# Shaping a minibinder for a PCRF domain-containing protein

The target was a PCRF domain-containing protein from a Chloroflexota bacterium, possibly just one domain of it.

Target sequence: MGEQFLDSYEEVLMHGNHVLGGLGGKRHEFPWLIYAFRPSSQFDSIRHSFDEQNRLWDELQGFEDQLDEDPDLVELEDIIDSLESELDTIEQQIEALELYIRSERTGHITPIEQIHIRDGAAEILPKLV

Starting minibinder: MRSYRKRRRKAQLKAIKNWQAKVKEMAKKGEFKSKEEAEELAEFLRAIRKALRKTKDEEIRRALERLLSLFQEEILRR

Predicted complex (target, then binder):
């Protein structure tokens, strides 16, 4: 096991039996849990999905900013609609991974409904069970 | 950004309403049984109160107030 830094984390992000990374610095913005996230090498297998999600949000923001500055650019509305559909698709793909938080102290499992990973942070909407 | 705020608001409101229903079920079952669960509840209530102080959205504010009221009526009164 080549990633000893994970031994210092009280909570980890999981995919199946794989530890994707450490979760630290937990903050609450109800209903979201906000963590600093340090990826393991196992995260590389799914990193692309989060990179794509981030790209789509950046594009959507850019077009929305243009439409806000010039509401007559009505052709941007179709582009925005298309990007929102792509966001729905990538969010469904991420949800289908069935990621979860595992407490290393207790073994408790927190299933994840939505997760957004960007810039060393994870913003997690837990599933209510 | 309109789409981001809209999705975030929708997710927050949905989660609050799901928690309202969950609190009713927890009270019915008597599920707070240990010191660890009490500590988790306190942290959870602090998060809800923080969200209540920060929100500028009237519908979110009313939903959070109802959630806190349900905790007081159904759980903390016991």
């Amino acid at each position: 096991m080549g990633e000893q830094f994970l031994d210092s984390y009280e909570e980890v992000l999981m995919h199946g039996n794989h530890v994707l990374g450490g979760l630290g610095g937990k903050r609450h913005e109800f209903p979201w849990l906000i963590y600093a996230f340090r990826p393991s090498s196992q995260f590389d297998s799914i990193r692309h999905s989060f990179d794509e999600q981030n790209r789509l949000w950046d594009e959507l923001q850019g077009f929305e900013d243009q439409l806000d500055e010039d509401p007559d650019l009505v052709e941007l509305e179709d582009i925005i609609d298309s990007l929102e559909s792509e966001l729905d698709t990538i969010e469904q793909q991420i949800e289908a991974l069935e990621l979860y938080i595992r407490s290393e102290r207790t073994g408790h499992i927190t299933p994840i409904e939505q997760i957004h990973i960007r810039d060393g942070a994870a913003e997690i909407l837990p599933k209510l069970v | 950004m309109r789409s981001y705020r809209k999705r975030r608001r929708k997710a927050q409101l949905k989660a609050i309403k799901n928690w309202q229903a969950k609190v009713k079920e927890m009270a019915k079952k008597g599920e707070f049984k240990s010191k660890e669960e009490a500590e988790e509840l306190a942290e959870f209530l602090r998060a809800i109160r923080k969200a209540l102080r920060k929100t500028k959205d009237e519908e979110i504010r009313r939903a959070l107030e109802r959630l806190l009221s349900l905790f007081q009526e159904e759980i903390l009164r016991r």

The target's site combined acidic helices around W57 and L60 with strands and loops bearing H28, F30, P31 and W32. The binder had 78 residues and three helices. All structures here were modeled, so every effect on binding should be read as a prediction.

## Design 1: S3R, I16L, W19K, K50R

In the binder's opening loop, S3 hydrogen-bonded to target E64 and E84. First-helix I16 and W19 rested on target F30, while second-helix K50 grazed H28. The design scored far below the start. The binder shifted, R3 found no stable partner, and K19 traded aromatic packing for a salt bridge to target E113. Either loss may have mattered.

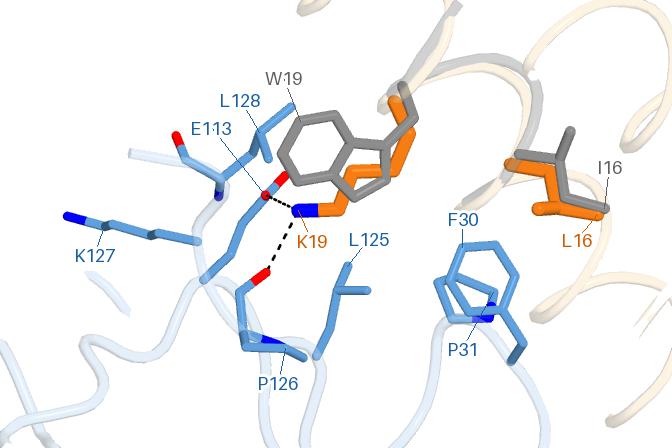
W19K and I16L (old side chains gray and overlaid on the new pose, new ones orange) near target F30, P31 and E113 (blue). Dashes in these pictures mark polar contacts in a single prediction; the description keeps to bonds found in a majority of the models.

## Design 2: Y4N, R7F, Q12G, F44L

Binder Y4 and R7 touched target W57, with R7 also pairing with D88 and E91. Binder Q12 and F44 met the target's F30 loop. This set was predicted to be severely damaging. No reliable pose emerged, so contacts could not explain why.

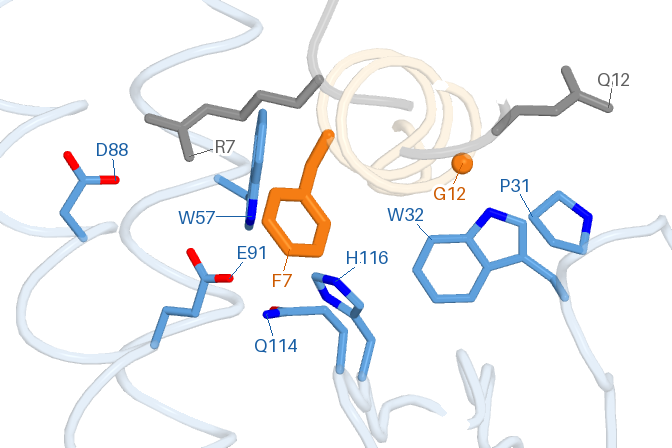
R7F and Q12G with target P31, W32, W57, D88 and E91.

## Design 3: K6R, R8E, F44L

On the first helix, K6 lacked a steady partner, while R8 paired with target E29 and E123. Binder F44 lay against target F30. Expected to be a stronger binder, this became the running best. In a shifted pose, R6 reached target D81, E8 touched W57, and L44 retained F30. Binder R5 gained target E64 and D65, suggesting better charge matching along the acidic helices.

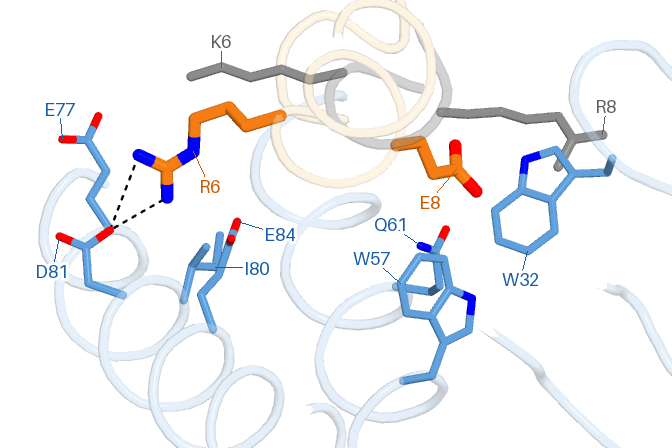
R8E and K6R near target W32, W57 and D81.

## Design 4: E8F, A47Q, I48L, L64M

Binder E8 touched target W57, A47 met H28, and I48 and L64 flanked F30. The substitutions were predicted to be tolerated, without gain, and were dropped. F8 settled against target W32 and Q47 hydrogen-bonded to H28, but the pose moved and binder R5 lost salt bridges, perhaps cancelling any benefit.

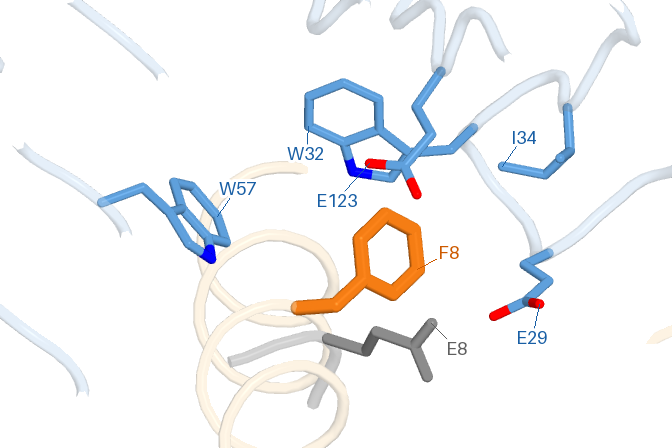
E8F near target E29, W32 and E123, with the old binder overlaid.

## Design 5: R5Y

Loop residue R5 formed salt bridges with target E64, D65 and D68. Tyrosine scored about level with the running best and was not kept. It lay along target Q61, E64 and D65 and hydrogen-bonded to D65, apparently compensating for the lost charge.

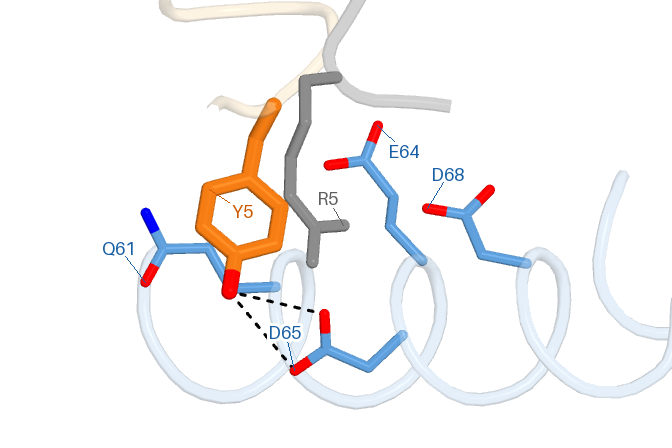
R5Y beside target Q61, E64, D65 and D68.

## Design 6: A11I

First-helix A11 only brushed target Q114. Isoleucine was predicted to be advantageous and joined the running best. It reached target W57, probably because its larger, branched hydrocarbon could cover a tryptophan surface that alanine was too short to touch.

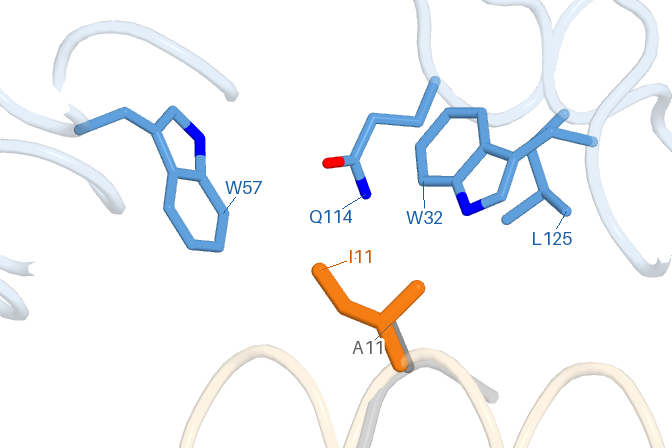
A11I among target W32, W57, Q114 and L125.

## Design 7: M1T, S3R, I48F, L64H

Binder M1 had no lasting contact, S3 skimmed target D68, and I48 and third-helix L64 pressed against F30. The result was expected to be a weaker binder. R3 found target E29 in an altered pose, but binder H64 and L44 were both off F30. A more polar residue at 64 may have loosened that hydrophobic cluster.

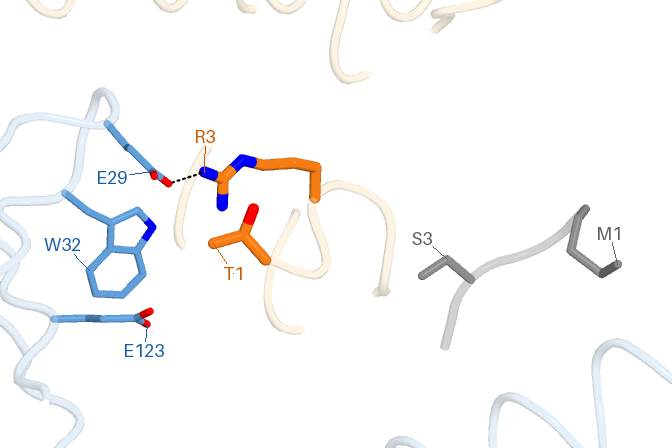
S3R and M1T near target E29, W32 and E123, with the old binder overlaid.

## Design 8: Y4I, R5Y, L44V, A47S

Binder Y4 leaned on target L67 and D68, and R5 paired with nearby acids. On the second helix, L44 touched target F30 and A47 touched H28. This combination scored above the running best and replaced it. I4 made no steady contact, Y5 hydrogen-bonded to target D65, V44 kept F30, and S47 met both H28 and F30. Since R5Y alone had been neutral, the gain probably involved the other substitutions.

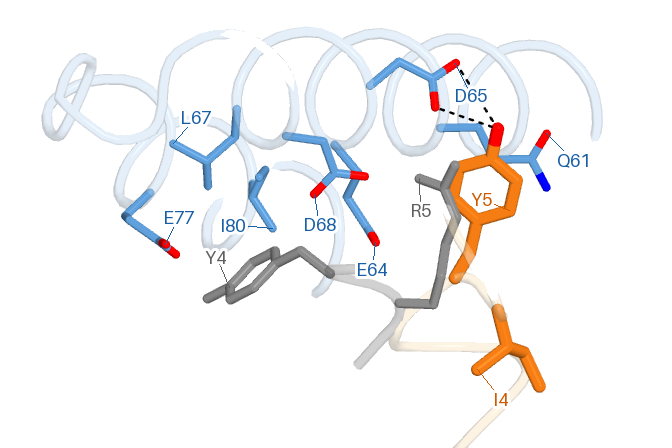
R5Y and Y4I along target Q61, D65, L67 and D68.

## Design 9: R7K

First-helix R7 stretched across target W57, L60 and L87 and paired with E84, D88 and E91. Lysine was predicted to be tolerated, though arginine stayed. K7 preserved the packing and the bridges to target D88 and E91, suggesting that either long, positively tipped side chain could serve.

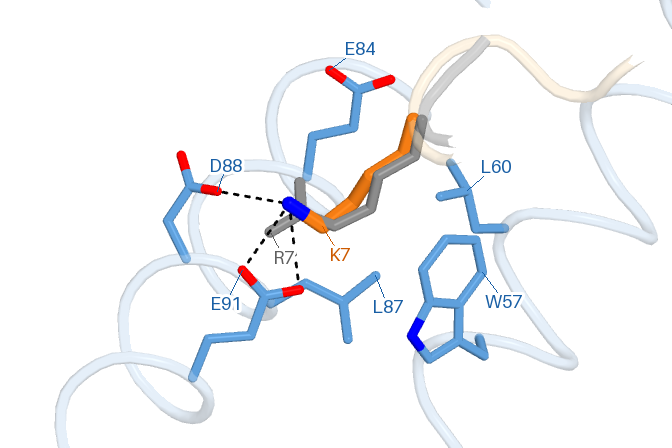
R7K amid target W57, L60, D88 and E91.

## Design 10: R2K

Near the binder's N-terminus, R2 paired with target D65 and D68. The design scored about the same, leaving the running best unchanged. K2 bridged to target E64 and D68, so a flexible loop could apparently use whichever acids were nearby.

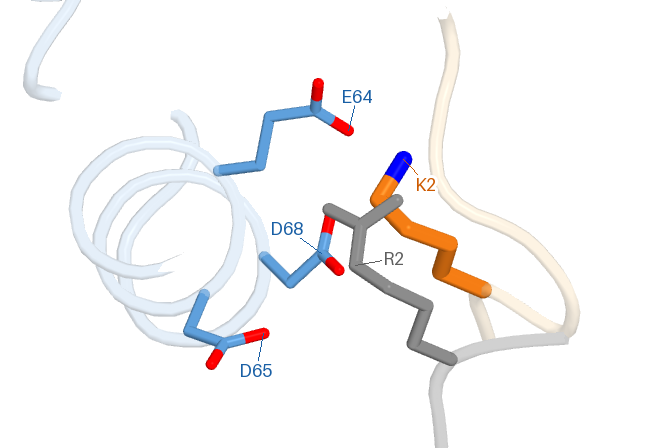
R2K facing target E64, D65 and D68.

## Design 11: R2V

This substitution removed the charge behind those same R2 salt bridges. It too was predicted to be neutral and was not adopted. V2 rested on target D65 and D68, with a backbone hydrogen bond to D68, implying that charge was optional here.

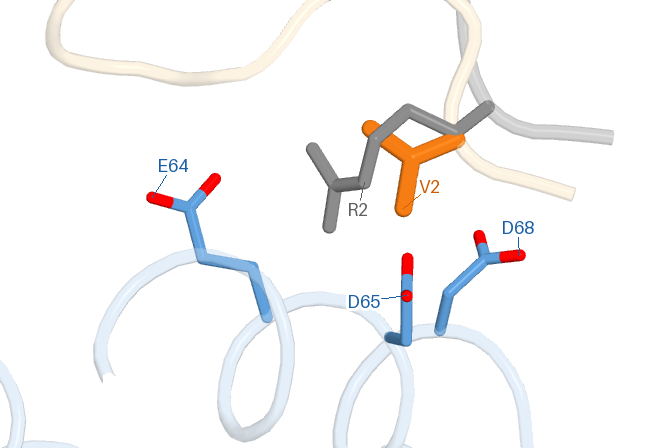
R2V facing target E64, D65 and D68.

## Design 12: R7F, I11V, E40D, E43D

Binder R7 engaged the acidic helices, and I11 spanned target W32 and W57. Second-helix E40 and E43 touched target H28, with E40 also bridging to K26. Together, the substitutions were predicted to be damaging. F7 kept the packing but could form no salt bridges, while the shorter V11 and D40 lost target W57 and H28, respectively. Lost charge and lost reach were both plausible causes.

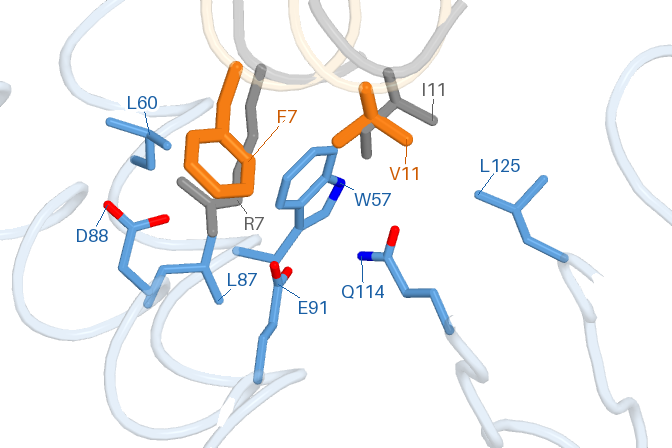
R7F and I11V around target W57, L87, D88 and E91.

## Design 13: S47M

Binder S47 sat against target H28 and F30. With methionine, the design was expected to be a weaker binder. M47 touched only H28, and binder E40 lost its bonds to target K26 and H28. Because glutamine had been tolerated here in design 4, size alone seemed an incomplete explanation. A long nonpolar chain may have disturbed this polar neighborhood.

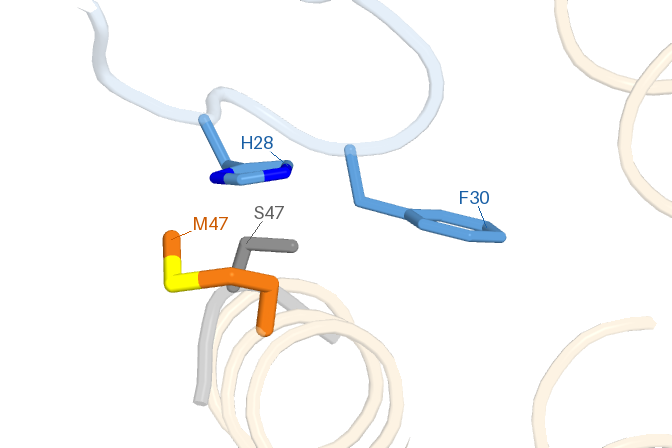
S47M next to target H28 and F30.

## Design 14: R6Y, E40L, L67V

Binder R6 contacted target E64 and E77, E40 held K26 and H28, and the binder's third-helix L67 touched target F30. This design scored far below the running best. The pose changed, and none of the new residues kept a stable contact. Removing charge pairs while trimming the F30 cluster probably loosened both parts of the interface.

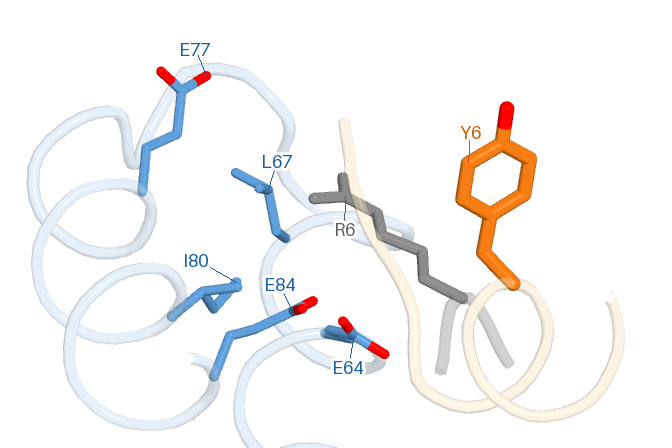
R6Y near target E64, E77 and E84.

## Design 15: R2V, Y5T, V44L

Binder R2 and Y5 both engaged target D65, while V44 met F30. The trio was predicted to be tolerated but was not carried forward. V2 stayed on target D65, T5 nestled against L60, Q61 and E64, and L44 held F30. Preserved packing apparently sufficed.

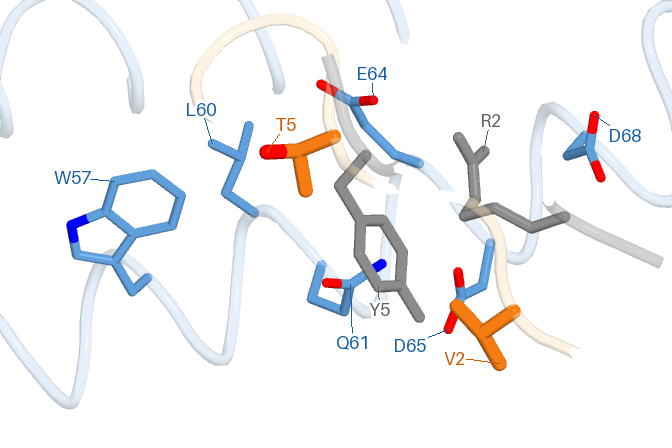
Y5T and R2V along target L60, Q61, E64 and D65.

## Design 16: R7S, E8Q, E43H, L67I

Binder R7 bridged to target E84, D88 and E91, and E8 hydrogen-bonded to W32. Binder E43 and L67 touched target H28 and F30, respectively. A much weaker binder was expected from this set. H43 and I67 kept their partners and Q8 moved to target W57, but S7 lost the salt bridges and much of the packing. That was the likeliest cause, though it was not isolated.

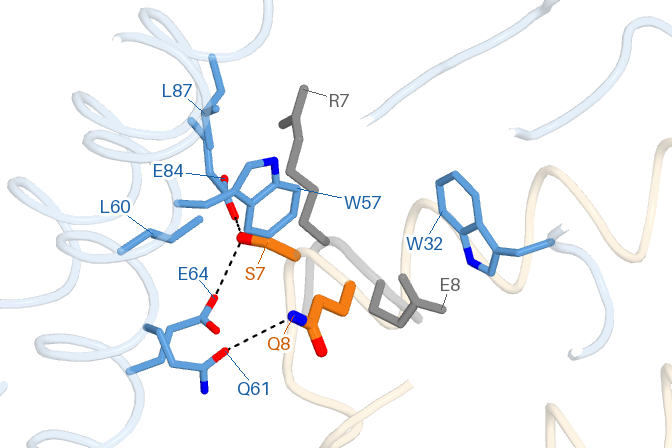
R7S and E8Q near target W32, W57, E64 and E84.

## What this target wants from a binder

Design 8 was the overall best and scored far above the start. It carried Y4I, R5Y, K6R, R8E, A11I, F44V and A47S.

Final sequence: MRSIYRRERKIQLKAIKNWQAKVKEMAKKGEFKSKEEAEELAEVLRSIRKALRKTKDEEIRRALERLLSLFQEEILRR

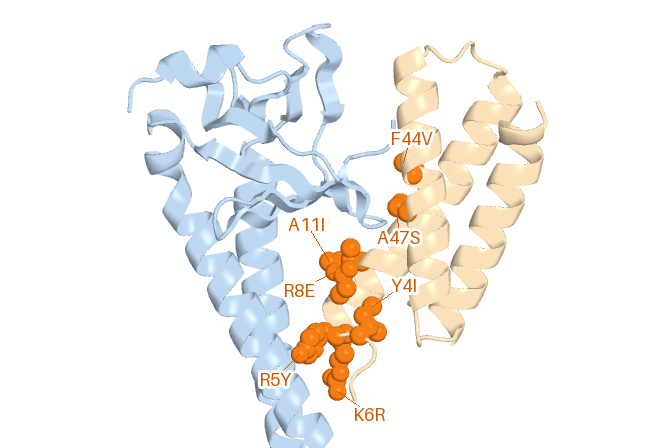
The final complex, with the target pale blue, the binder pale orange and the substituted side chains as orange spheres.

The predictions favored a long, positive side chain at binder position 7, crossing target W57 to reach D88 and E91. They also favored isoleucine at 11, against the target's tryptophans, the only substitution that helped on its own. Arginine at 6 suited the acidic helices, while loop positions 2 and 5 accepted varied chemistry.

Around target F30, the favored arrangement was a hydrophobic cluster of binder I16, W19, V44, I48, L64 and L67, bordered by S47 and by E40 reaching target K26 and H28.

The predictions argued directly against methionine at 47. Less certainly, since these changes came in groups, they disfavored arginine at 3, removing the charge at 6, 7 or 40, and putting polar residues at 19 or 64.